The target is a penicillin-binding protein from Bacillota.

Target sequence: MDYKISDSEWKVMEILWEKGTATQSEVMDALTEGWNKNTVYTFLSRLEHKGLVAAEGSPKRYAAVIGREECVRQEEESFLNKVYHGSAGKLVAAFVEEGRLTEKEKAMLKQLLEGMDV

Starting nanobody, numbered sequentially along the chain: QLQLQESGPGLVKPSETLSLTCTVSGGSVSDIDYDWGWIRQPPGKGLEWIGDIYYIGITDYNPSLENRVTISVDTSKNQFSLKLSSVTAADTAVYYCARIYIDDDGRQYIDVRGQGTLVTVSS

This is the structural model for those sequences.
Amino acid sequence: MDYKISDSEWKVMEILWEKGTATQSEVMDALTEGWNKNTVYTFLSRLEHKGLVAAEGSPKRYAAVIGREECVRQEEESFLNKVYHGSAGKLVAAFVEEGRLTEKEKAMLKQLLEGMDV
Amino acid sequence: QLQLQESGPGLVKPSETLSLTCTVSGGSVSDIDYDWGWIRQPPGKGLEWIGDIYYIGITDYNPSLENRVTISVDTSKNQFSLKLSSVTAADTAVYYCARIYIDDDGRQYIDVRGQGTLVTVSS
């Protein structure tokens, strides 16, 4: 199943993954973007149309159909394939060369690399 | 080629209800990507948003008008409607229906607007 989740739709998905199920009102209450209820319904409807969210009941309760880990994996793969031809090493190199890593992130990366079976 | 056409009486008496219908052709009011809205422009003034409706019946209204306004949608006729109750001379304006696109950042844009219809409230 091919799907793309927009940045705004991802914010809605994050709320549904955290809450398990939610009404539209509960999704609105968790959002910081200040979207009106029509906008929130539009994003929920787009996600439902994509087969990523399901709704049942009266009042409708929405839930993610796909797990967060699977969505993250698909987003990572799509980005790496499009931009770095599947090479995570090129992405990391670009971040290092551009100075994008904080000192905390450099320390975490170093610790992770030392723990790998290389 | 989506087209929007306003219809309804051009003259309304004070204290009565202004009633307009927007007929959508070349597209569907049930399109999940769009809201359907009403805006107006009183003589010599800027545009004022009245409200909009998502096709499942969910509305959002200008707070200054919300106690007098009802927007509805009839998906079987591919139409949406405005009722504004208890009108006064201040409600004289050109009324437009509009299709409103909601982009991936949650911003709303009018991408199609009707020609507009003048409604005069005689005092």

All structures and outcomes here are computed, and no experiment supports any statement about binding.

The first variant carries D33Q, which removes a CDR1 aspartate that forms a salt bridge with target R46. It is a poorer predicted binder than the starting design, which remains the incumbent. The model cannot place this variant reliably, so its contacts are unknown, but losing the negative charge opposite the arginine is the likely cost.

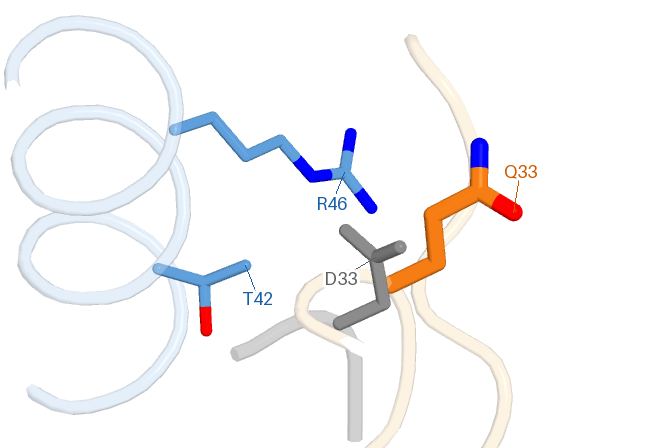
D33Q beside target T42 and R46, with the old side chain in gray, the new one in orange and target residues in blue. Here and below, any dashes link polar atoms that lie close in one sampled model; the text goes by what most predictions agree on, which may be fewer bonds.

D103W replaces a CDR3 aspartate that only grazes target F43 and R46. Predicted binding is essentially unchanged, and the mutation is not kept. Tryptophan stays just as marginal to both residues, which suggests that its bulk finds little surface to cover. Binder D104 also ends up near the like-charged target E9.

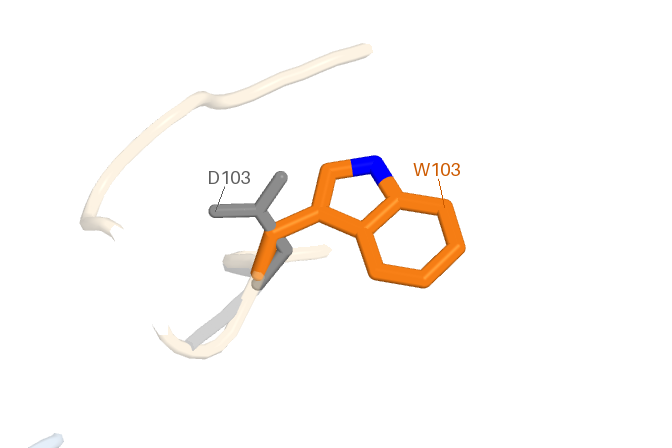
D103W, with no target residue near enough to be drawn.

G106A adds a methyl group to a CDR3 glycine in faint contact with target S8, W35, T39 and F43. The mutation is predicted to stabilize the complex, and this variant becomes the incumbent. Alanine packs against target W35 and F43, while binder I102 gains contact with that same phenylalanine. The methyl probably fills a small hydrophobic gap beside the aromatic rings.

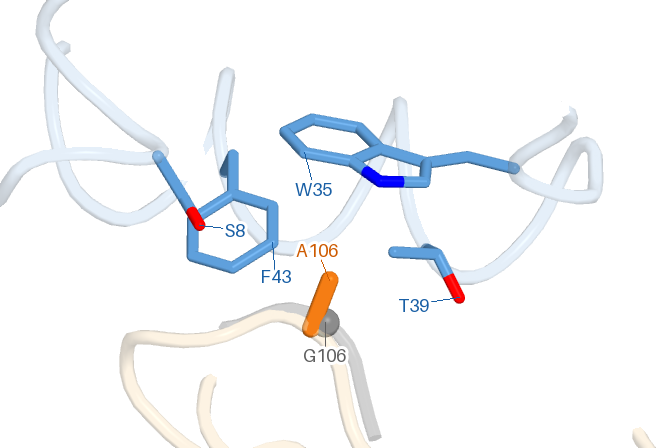
G106A among target S8, W35, T39 and F43.

In CDR2, I58F changes an isoleucine that rests against target K37 and Y41. The result is a poorer predicted binder. Phenylalanine keeps both contacts, and its backbone hydrogen-bonds to target N38. However, binder Y54 loses its packing with target T42, binder T59 its hydrogen bond to target K37, and binder D60 its packing with target N36. The ring may fit only by displacing its neighbors.

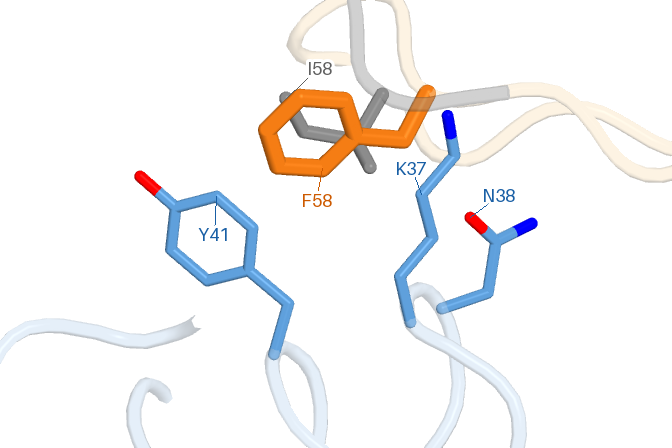
I58F with target K37, N38 and Y41.

A106S puts a hydroxyl on the binder alanine that lies against target W35 and F43. This is predicted to destabilize the complex, so alanine stays. No trustworthy structure emerges, but a polar group would plausibly be costly to bury against aromatic side chains without a hydrogen-bond partner.

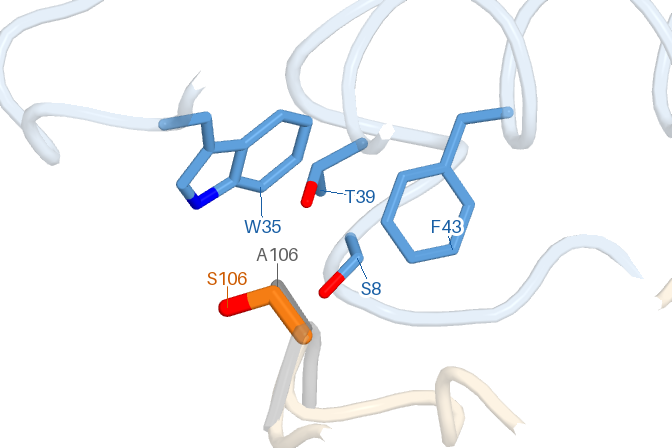
A106S among target S8, W35, T39 and F43.

I58S swaps the binder isoleucine on target K37 and Y41 for a small polar residue. The variant is a better predicted binder and takes over as incumbent, carrying G106A with it. Serine still touches Y41 and hydrogen-bonds to target N38 through both backbone and side chain. Those bonds appear to outweigh the losses elsewhere: binder D35 gives up its hydrogen bond and packing with N38, and binder D33 its backbone bond to target R46.

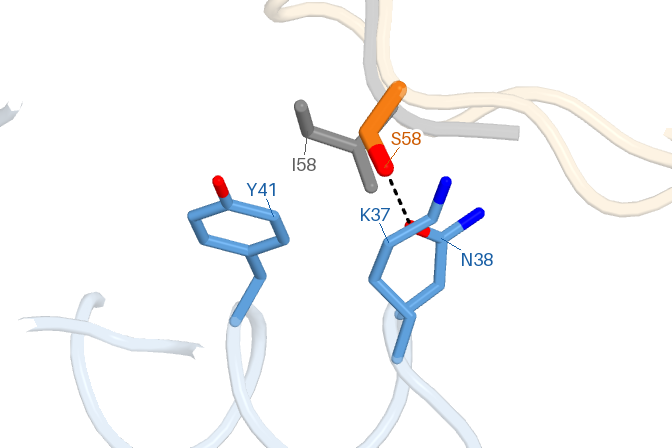
I58S with target K37, N38 and Y41.

I102V shortens a CDR3 isoleucine that contacts target T39, T42 and F43 and bonds through its backbone to target R46. The variant is neither a better nor a poorer predicted binder, and isoleucine stays. Valine keeps all of this except T39, and binder D104 loses a salt bridge to R46. The remaining packing seems sufficient.

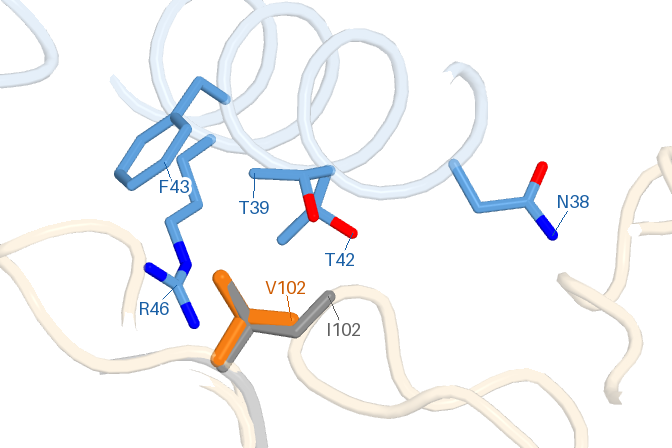
I102V with target N38, T39, T42, F43 and R46.

D35L replaces a CDR1 aspartate that now only brushes target N38 and T42. Leucine is predicted to stabilize the complex, making I58S/G106A/D35L the incumbent. It packs against N38, while binder D60 gains packing with that asparagine and a hydrogen bond to its backbone, and binder Y54 loses contact with it. Binder D33 recovers its backbone bond to target R46, and binder D104 loses both its R46 salt bridge and its unfavorable approach to target E9. Exchanging a poorly paired charge for nonpolar packing probably helps, though the surrounding shifts may contribute.

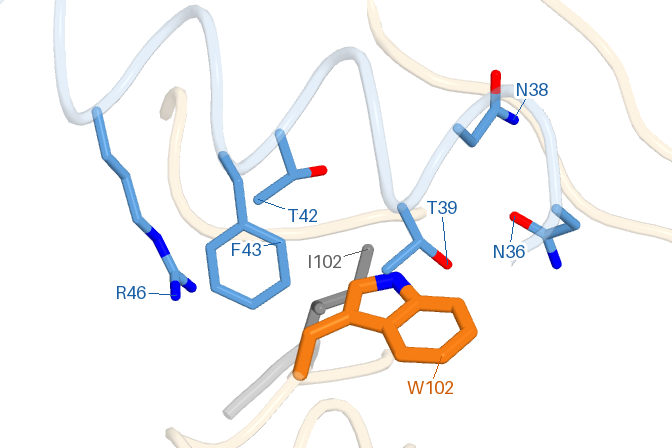
D35L beside target N38 and T42.

I102V is now made in this new background, where the binder isoleucine still meets target T39, T42, F43 and R46. Predicted stability stays about level, and the incumbent stands. Valine again sheds the T39 contact, supporting the idea that this contact contributes little.

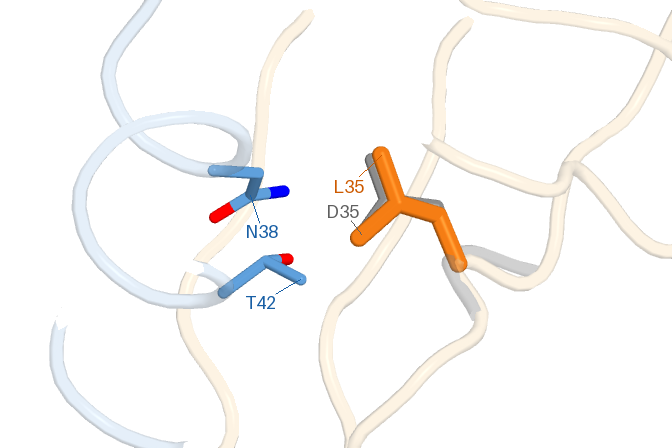
I102V with target N38, T39, T42, F43 and R46.

S58M lengthens the binder serine that hydrogen-bonds to target N38 and touches target Y41. This variant is a poorer predicted binder than the incumbent. Methionine reaches target K37 and retains Y41 and the backbone bond to N38, but the side-chain hydrogen bond is gone. The extra packing apparently does not repay it.

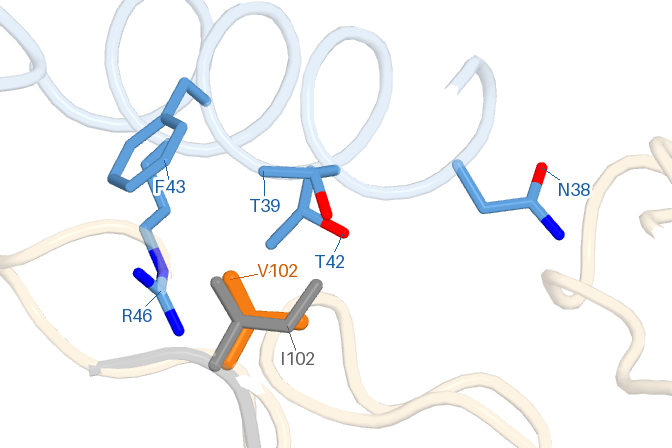
S58M with target K37, N38 and Y41.

D60N neutralizes a CDR2 aspartate that sits against target N36 and N38 and hydrogen-bonds to the latter's backbone and side chain. The complex is predicted to be about as stable as before, and aspartate is retained. Asparagine leaves N38, bonds to N36, and packs against N36 and target K37. One polar arrangement seems to substitute for another, with no clear need for the charge.

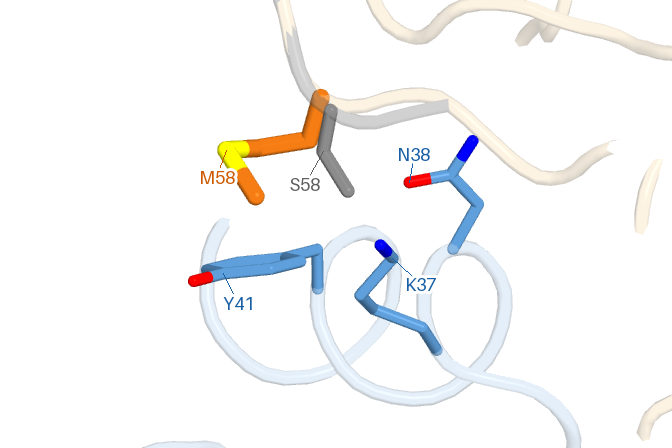
D60N with target N36, K37 and N38.

L35F enlarges the binder leucine lying against target N38. The mutation is predicted to destabilize the complex and is dropped. Phenylalanine still contacts N38, as binder Y54 now does, but binder D60 loses its packing there and binder I102 comes away from target T39 and T42. The ring likely crowds the adjacent loops.

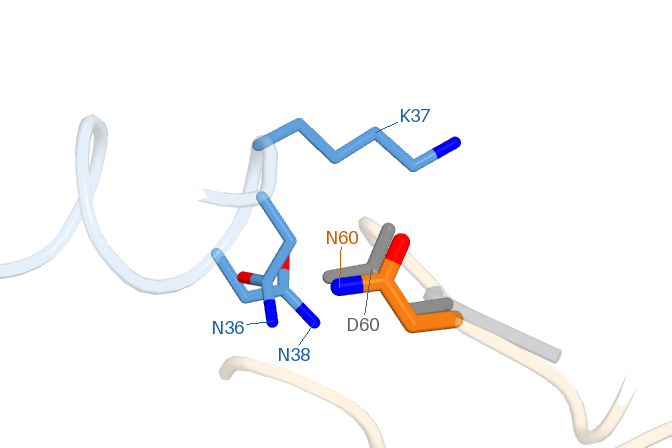
L35F with target N38, T39 and T42.

I102Y introduces a phenol ring where the binder isoleucine covers target T39, T42 and F43. It gives a poorer predicted binder. Tyrosine touches and hydrogen-bonds to T39 and keeps the backbone bond to target R46, but leaves T42 and F43. Binder D104 and A106 gain backbone bonds to target S8, whereas binder I32 loses R46 and binder Q108 its bond to T39. The ring seems too large to sit where a branched aliphatic side chain does.

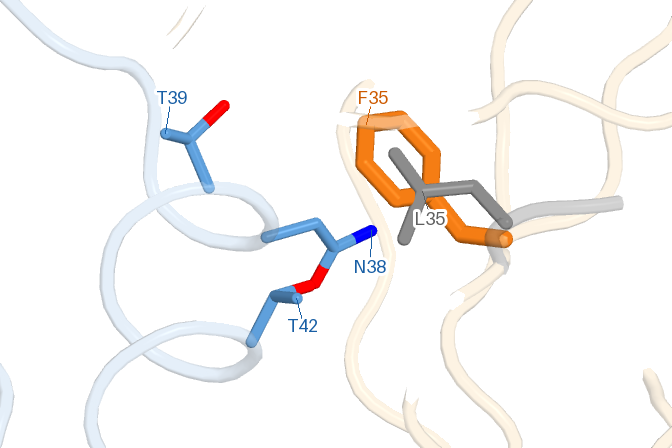
I102Y with target N36, N38, T39, T42, F43 and R46.

I102W, to return to the earlier I58S/G106A incumbent, places tryptophan at the binder isoleucine that contacts target T39, T42, F43 and R46. It is a far poorer predicted binder than that incumbent. No dependable pose is obtained, but the indole is probably much too bulky for the site.

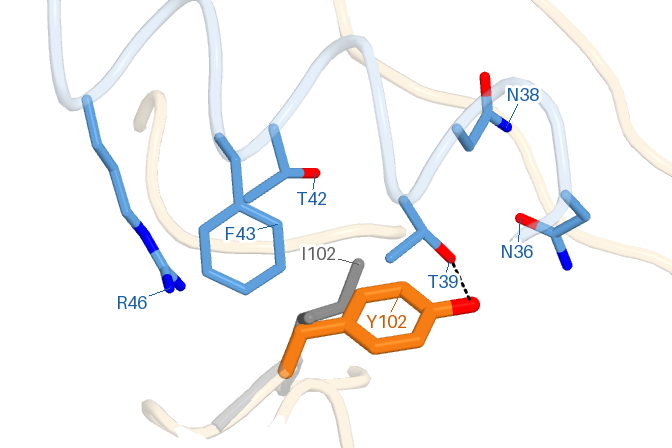
A mutation at binder I102 with target N36, N38, T39, T42, F43 and R46.

I32H, made in the current incumbent, alters a CDR1 isoleucine that lies along target S45, R46 and H49. Predicted binding is comparable, so isoleucine stays. Histidine meets the same residues, although binder Y54 loses its packing with target T42 and S45. This patch may accept more than one kind of side chain.

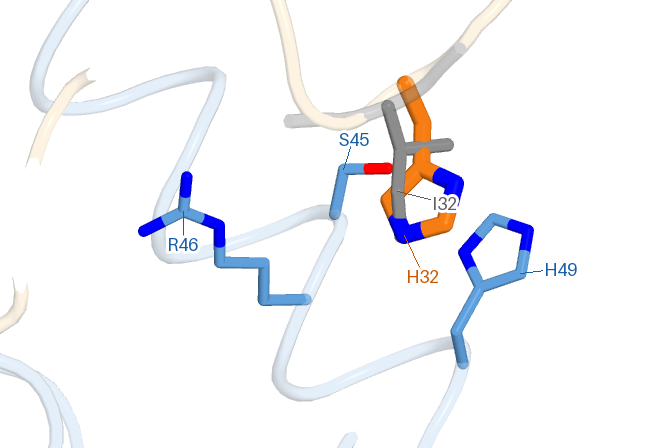
I32H with target S45, R46 and H49.

D33E extends the binder aspartate that holds target R46 by a salt bridge and a backbone hydrogen bond. It has no appreciable effect on predicted stability and is not adopted. Glutamate keeps both interactions and packs against the arginine, which binder I32 ceases to do. Taken with D33Q, this suggests that charge matters more than length.

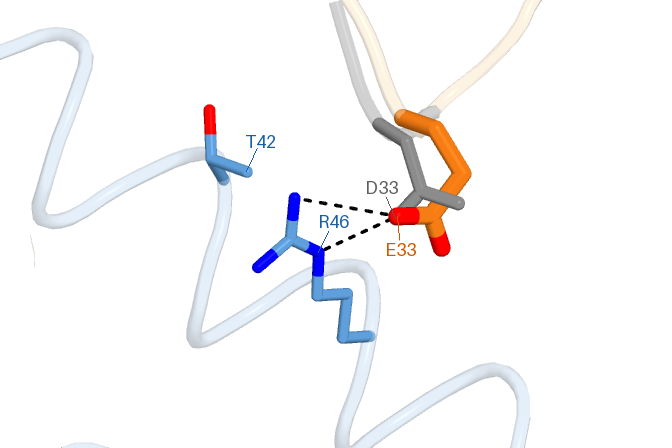
D33E beside target T42 and R46.

T59S removes a methyl group from a CDR2 threonine whose backbone bonds to target K37. The variant is an equivalent predicted binder, leaving the incumbent in place. The bond persists, as might be expected of a main-chain contact.

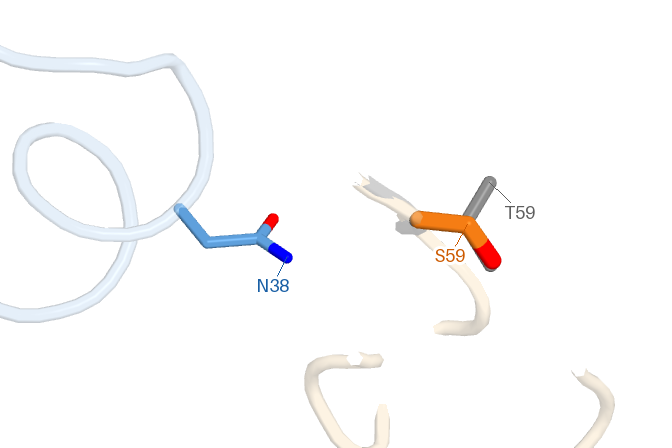
T59S beside target N38.

S58D brings a negative charge to the binder serine that bonds to target N38 and rests on target Y41. The complex is predicted to be destabilized. Aspartate gains packing and a salt bridge with target K37 and keeps Y41 and the backbone bond, yet lacks the side-chain bond to N38. Of the residues tried here, only serine makes that bond, which probably explains its advantage.

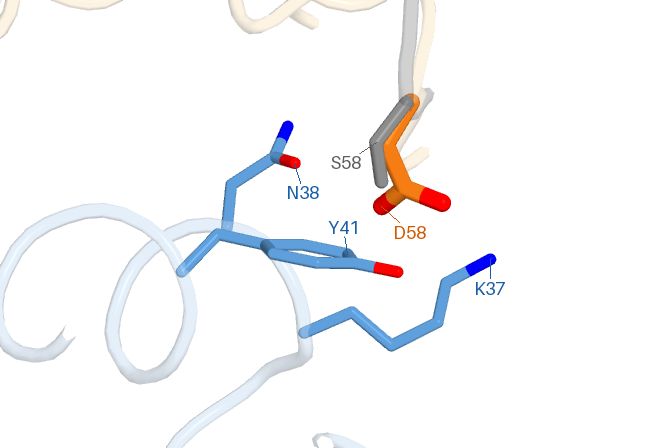
S58D with target K37, N38 and Y41.

The best design overall is D35L/I58S/G106A, a far better predicted binder than the start, with a confidently modelled interface.

Final sequence: QLQLQESGPGLVKPSETLSLTCTVSGGSVSDIDYLWGWIRQPPGKGLEWIGDIYYIGSTDYNPSLENRVTISVDTSKNQFSLKLSSVTAADTAVYYCARIYIDDDARQYIDVRGQGTLVTVSS

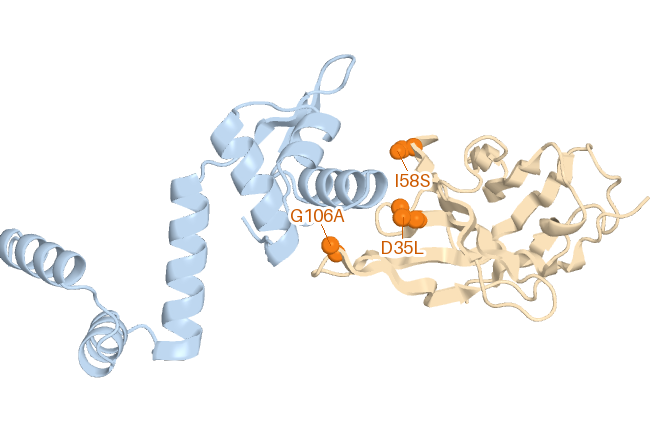
The final complex, with the target in pale blue, the binder in pale orange and the side chains of D35L/I58S/G106A as orange spheres.

The predictions favor a binder that surrounds target N38, using leucine at position 35 for packing and S58, D52 and D60 for hydrogen bonds, with asparagine tolerated at 60. They also favor compact nonpolar side chains in CDR3: alanine at 106 against target W35 and F43, and isoleucine or valine at 102 against target T42 and F43. Binder position 33 does best with an acidic residue facing target R46, while 32 accepts isoleucine or histidine and 59 threonine or serine. Binder Y54 and I56 cover target Y41, and binder D104 and Q108 bond to target S8 and T39 respectively, though these, like D52, are untested by mutation. The changes to avoid in the binder are aromatic rings at 35, 58 and 102, methionine or aspartate at 58, serine at 106 and glutamine at 33.